Biochemist: Which surface does this 66-residue minibinder cover on its target, a DUF559 domain-containing protein from Geodermatophilaceae?

Target: MHRSPLPEADRTRRGTLPVTTPARTWRDLAGVLTPPALLAVTDQLLARGVARDQLAVQLQARPTGRGSARARAVLPVADPRSESPMESVLRWLLHEAGLPAPDLQHVVRDAAGSPLGRADLAWPERRVLVEFDGDLHRERAVFVGDLRRQNRLVAAGWTVLRFSSADVLGRPADVVAEVRRALR

Starting design: MDKLEIELGYIAPSDPETPDNEYVTIVQIKFGNTTDYYVLIYDKNGELISAKRDDELAKKLLKKLQ

Structural biologist: The binder's first strand pairs with the target strand around P18, V19 and T20. Its other strands cover a helical, largely hydrophobic target surface that includes T25, D28, L29, V32 and L33. All structures and binding changes here are computed, not measured.

Biochemist: Does the binder with Y38->I, K44->W and N45->I lose or gain affinity relative to the start?

Structural biologist: It loses a great deal of predicted affinity. Y38 lies against target V32 and L33, while the other two only graze target P5. The variant cannot be placed reliably, so the cause stays open.

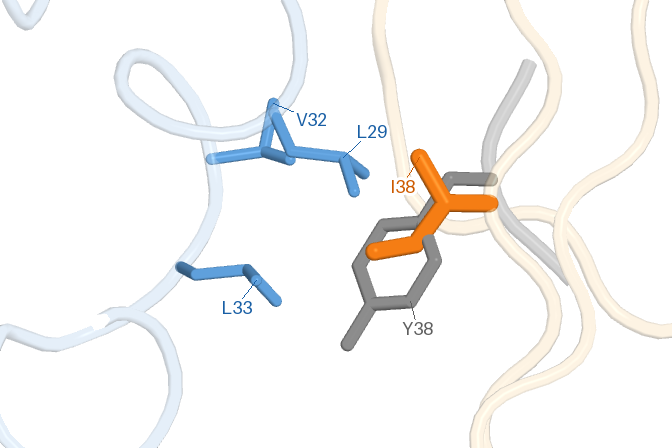
Y38->I near target L29, V32 and L33, with the old side chain gray, the new one orange and target residues blue. These views use one predicted model apiece and draw its polar contacts as dashes; the text counts only contacts that most of the models share.

Biochemist: Is binding diminished with Y23->P and K44->E?

Structural biologist: No, predicted binding is enhanced, and this becomes the running best. Proline keeps the loop's contact with target P5 and adds L6, E44 skims target R3, and binder Y42 also reaches P5. A snugger fit against this target loop may explain it, though neither substitution is tested alone.

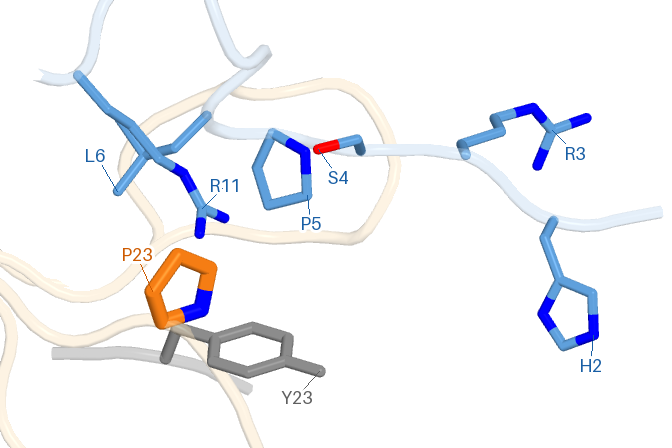
Y23->P beside target R3, P5 and L6.

Biochemist: Where does the design with I29->F and D43->N land relative to the running best?

Structural biologist: Below it in predicted binding. Phenylalanine keeps target L29 and L33 and reaches V41, while position 43 stays peripheral. However, binder G9 and Y10 lose hydrogen bonds to target T20 and R14, so the bulkier ring may disturb the first strand.

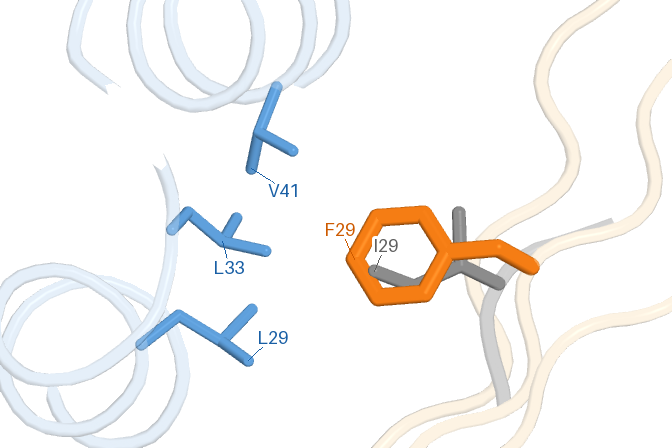
I29->F with target L29, L33 and V41.

Biochemist: Up, down or flat: how do E22->L and L48->R affect binding?

Structural biologist: Down, in the prediction. R48 gains hydrogen bonds to the backbone of target D28 and R66, but sits near the positive R62. Position 22 drifts off the target, and binder P23 loses target L6. Repulsion and looser packing may outweigh the new bonds.

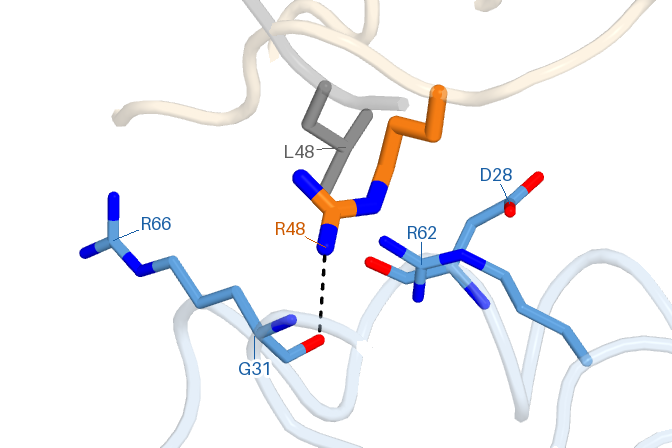
L48->R among target D28, R62 and R66.

Biochemist: Would ordering L40->V give me a better binder?

Structural biologist: Yes, a better one is predicted, and V40 is carried forward. Both side chains rest on target D28, so the contacts don't explain the gain. Valine's preference for strands might contribute.

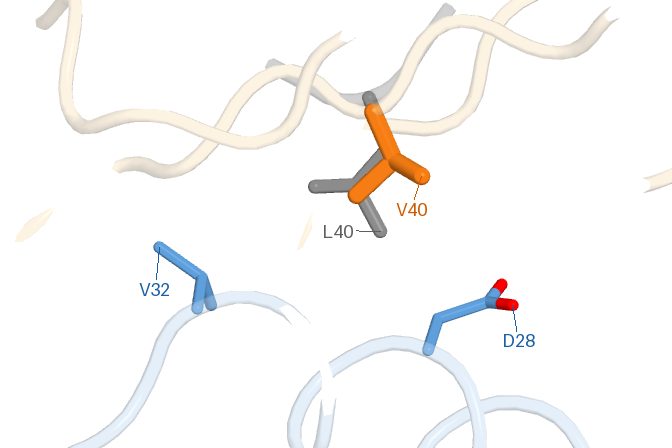
L40->V beside target D28 and V32.

Biochemist: Do L8->R and N45->D favour binding or disfavour it?

Structural biologist: They strongly disfavour it in the model. Arginine lies against target V19 and P22 as leucine does, but brings a charge to a nonpolar patch, which may be costly. Position 45 merely trades a faint contact with target R3 for one with R62.

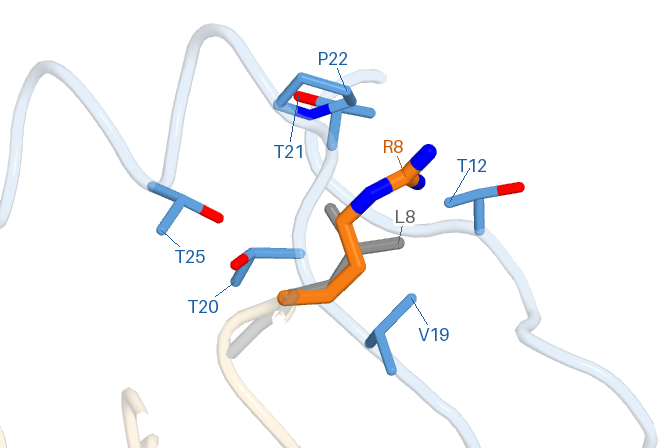
L8->R near target V19, T20 and P22.

Biochemist: Is affinity lost or gained with L8->R, G9->T and N21->G?

Structural biologist: Predicted affinity falls sharply. R8 leaves target V19 and P22 and approaches the like-charged R14. T9 lacks glycine's hydrogen bonds to target T20 and T25, suggesting disrupted strand pairing. Position 21 has no lasting contact either way.

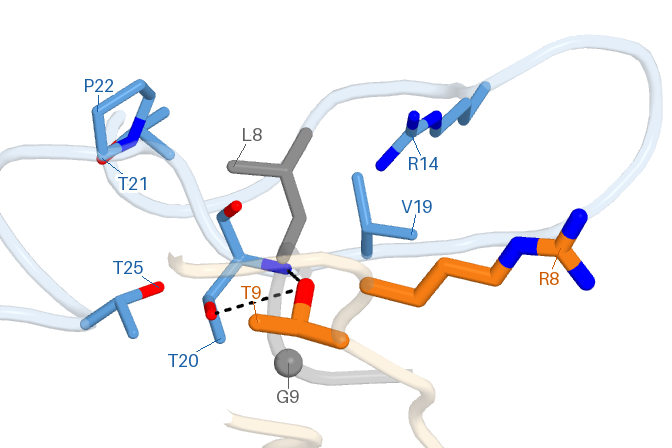
L8->R and G9->T with target R14, V19, T20 and P22.

Biochemist: Is binding diminished by L8->R alone?

Structural biologist: Yes, greatly, by the prediction. The contacts with target V19 and P22 persist, so I infer that in this setting the patch suits leucine's hydrocarbon better than a charged group that needs water or hydrogen bond partners.

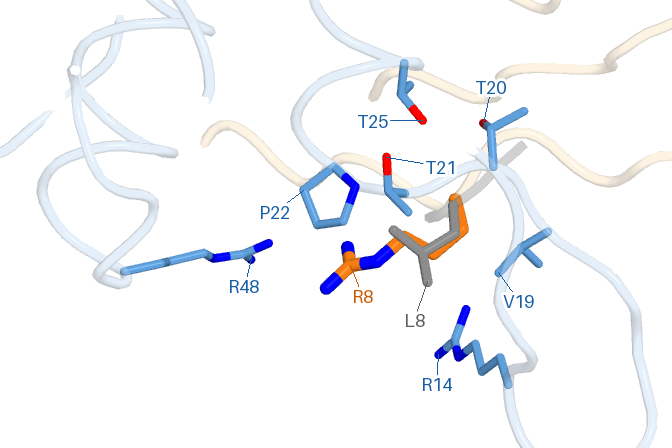
L8->R beside target R14, V19 and P22.

Biochemist: Where does the design with L8->R, G9->T and T18->N land?

Structural biologist: Far below the running best, as modelled. T9 hydrogen-bonds to target T20, but R8 moves from the nonpolar patch to target R14, which loses its salt bridge with binder E7. A new bridge from binder E5 to target R48 apparently cannot compensate. Position 18 stays off the interface.

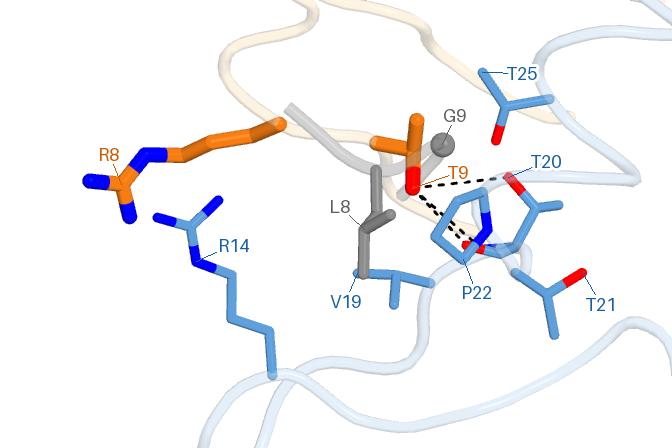
L8->R and G9->T near target R14, T20 and T25.

Biochemist: Up, down or flat for Y10->W, I11->W and E44->Q?

Structural biologist: Predicted binding is far down. Position 10 loses target V19 and its hydrogen bond to R14. Position 11 keeps its backbone bond to target P18 but gives up packing against P18, V19 and T20. Q44 remains marginal. Two tryptophans may be too bulky for this strand.

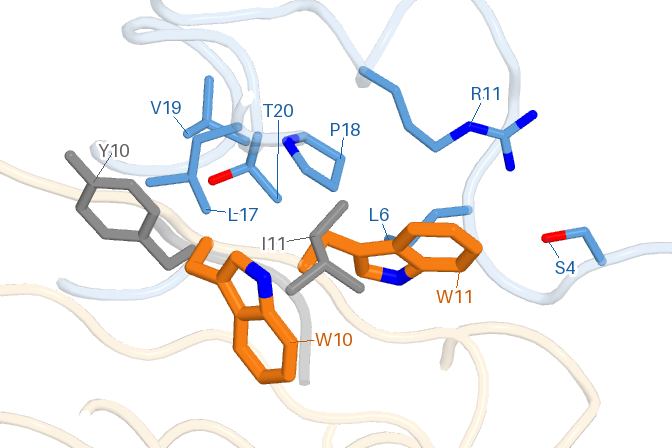
Y10->W and I11->W with target L6, R11, L17, P18 and V19.

Biochemist: Would ordering L8->R, G9->T and F31->V give me a better binder?

Structural biologist: Yes, the model expects so, and all three enter the running best. R8 is still near target R14, but now rests on V19, P22 and T25 and hydrogen-bonds to the T20 backbone. T9 gives up glycine's bonds, and binder Y10 replaces I11 in pairing with target P18, also reaching L6 and R11. V31 retains the contact with target P85.

The strand seems to shift register, giving arginine a polar partner. The smaller V31 may permit that, but no design isolates it.

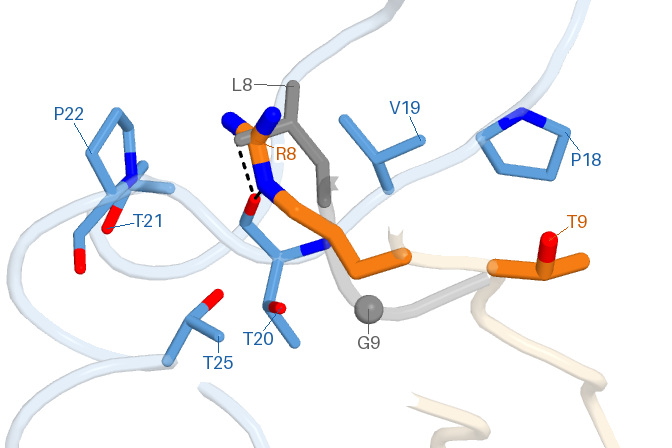
L8->R and G9->T with target P18, V19, T20, P22 and T25.

Biochemist: Do R8->V, Y38->F and G46->L favour binding or disfavour it?

Structural biologist: They heavily disfavour predicted binding, leaving no trustworthy pose. Valine cannot reproduce arginine's bond to target T20, phenylalanine removes a hydroxyl beside the target helix, and leucine may strain the backbone where G46 bonds to target R24. Any of these could matter.

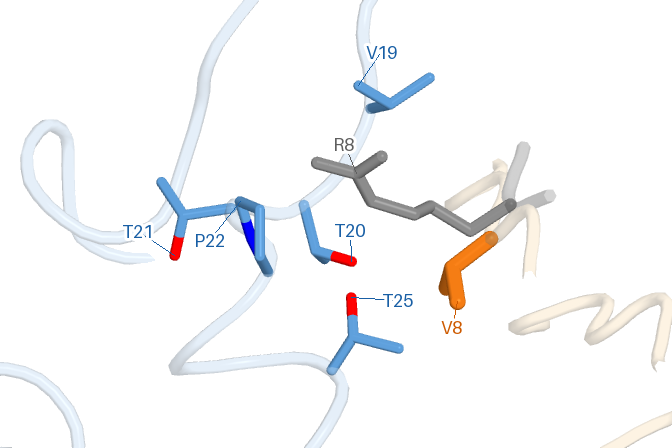
R8->V near target V19, T20 and P22.

Biochemist: Does the design with E17->I, I29->L and D43->G lose or gain affinity?

Structural biologist: It gains predicted affinity and becomes the running best. Binder position 29 keeps target L33 and exchanges target L29 for V41, all hydrophobic partners suited to leucine. Neither I17 nor G43 holds a steady contact, yet binder P13 gains target R3 and P5, and binder Y10 bonds to the backbone of target L6. The benefit may be partly indirect, and I can't assign it to one substitution.

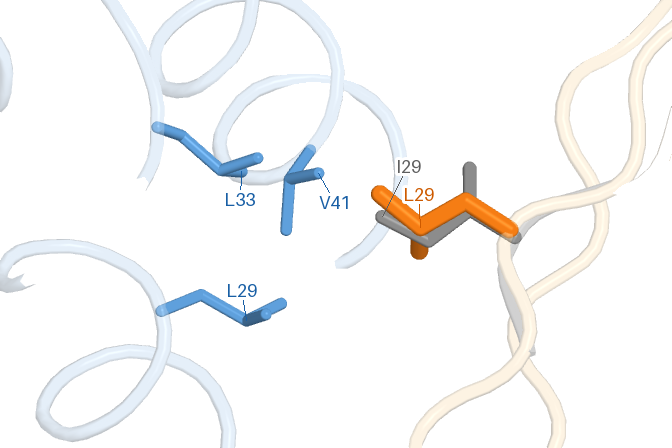
I29->L among target L29, L33 and V41.

Biochemist: Is binding diminished with V40->P, Y42->F and E47->Q?

Structural biologist: Yes, severely in the prediction, and no dependable complex emerges. V40 and Y42 both contact target D28, whereas E47 has no stable partner. Proline probably disrupts the strand, and phenylalanine lacks the hydroxyl for hydrogen bonding to D28.

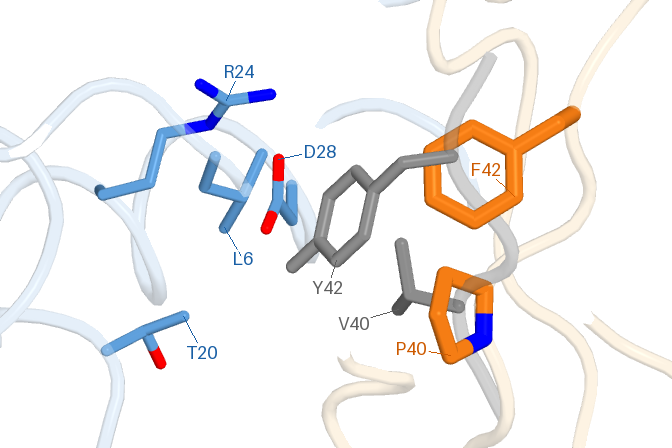
V40->P and Y42->F, laid onto the earlier design's pose, with target L6, R24 and D28.

Biochemist: Where does the design with V27->F, E47->L and L48->F land?

Structural biologist: Far below the running best in computed binding. V27 fits against target T25 and L29, and binder L48 against target D28. Aromatic rings may crowd that helix, but the variant's placement is too uncertain to tell.

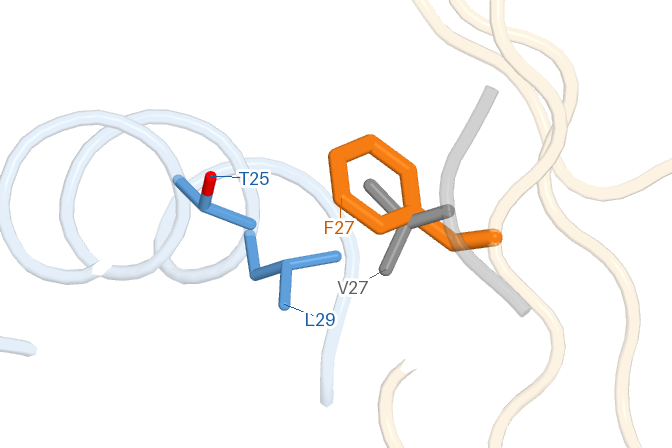
V27->F beside target T25 and L29.

Biochemist: Up, down or flat for R8->M, P19->E and T25->V?

Structural biologist: Steeply down, as predicted by the model. Target T20 loses both its hydrogen bond from R8 and its contact with binder T25, while position 19 stays uninvolved. Binder Y10 also loses its bonds to target L6 and P18, suggesting that the strand loosens.

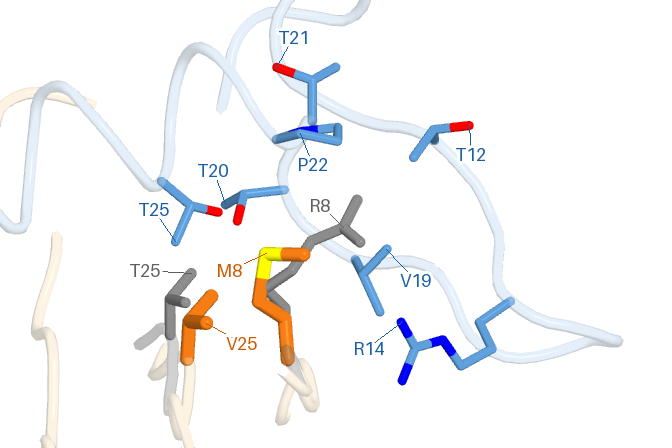
R8->M and T25->V near target V19, T20 and P22.

Biochemist: Would ordering just R8->M give me a better binder?

Structural biologist: No, a much worse one is expected. Methionine preserves packing with target V19, P22 and T25 and removes the charge near R14, but cannot donate a hydrogen bond to the T20 backbone. That bond therefore seems important in this arrangement.

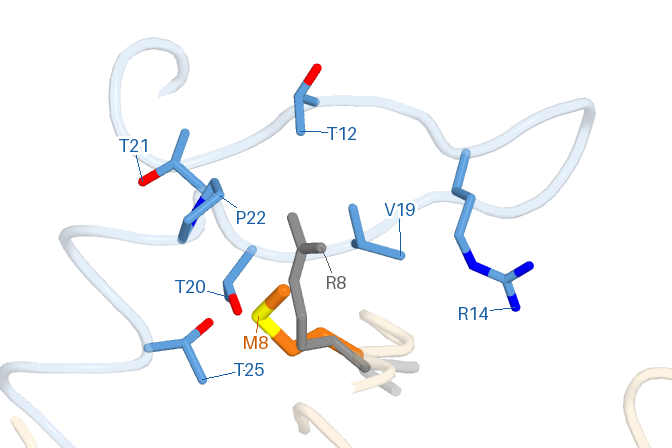
R8->M with target R14, V19, T20, P22 and T25.

Biochemist: Does Y10->W favour binding or disfavour it?

Structural biologist: It strongly disfavours modelled binding. Tryptophan still touches target L6 and P18, but loses the hydrogen bonds to both and the packing with R11 and V19. Tyrosine's size and hydroxyl appear better matched to this site.

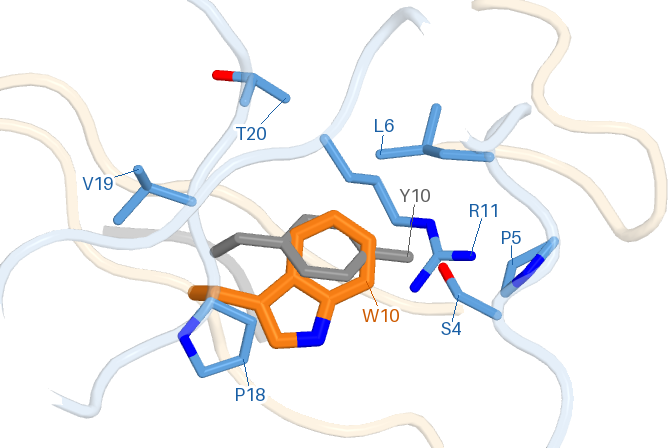
Y10->W among target L6, R11, P18 and V19.

Biochemist: Which design is best overall?

Structural biologist: The one carrying L8->R, G9->T, E17->I, Y23->P, I29->L, F31->V, L40->V, D43->G and K44->E. It is predicted to bind far better than the start, with a confidently modelled interface.

Final design: MDKLEIERTYIAPSDPITPDNEPVTIVQLKVGNTTDYYVVIYGENGELISAKRDDELAKKLLKKLQ

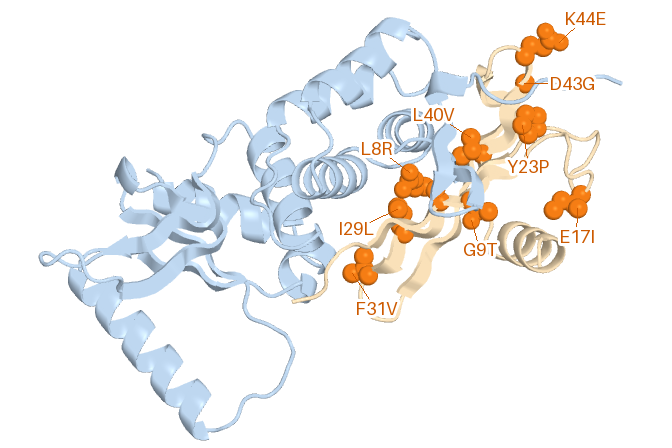
The final complex, with the target pale blue, the binder pale orange and side chains that differ from the start as orange spheres.

Biochemist: So what does this target want from a binder?

Structural biologist: The predictions favour a first strand that combines packing with hydrogen bonds to the target backbone: tyrosine at 10 for target L6 and P18, and arginine at 8 for target T20. That arginine depends on context. It replaces leucine successfully only alongside T9 and V31, and is harmful alone.

Over the helices, they favour modest aliphatic side chains: binder L4 and I6 near target V41 and L45, V27 on target T25 and L29, leucine at 29 on target L33 and V41, V31 on target P85, and V40 on target D28. The best design also keeps Y38 on the hydrophobic patch, Y42 bonded to target D28 and G46 bonded to target R24, though none of these three is tested separately.

They argue against tryptophan at 10 and against methionine at 8 once arginine has its backbone partner. Less certainly, since the substitutions come in groups, they discourage aromatic bulk at 11, 27 and 29, proline at 40, and positive charge at 48 near target R62.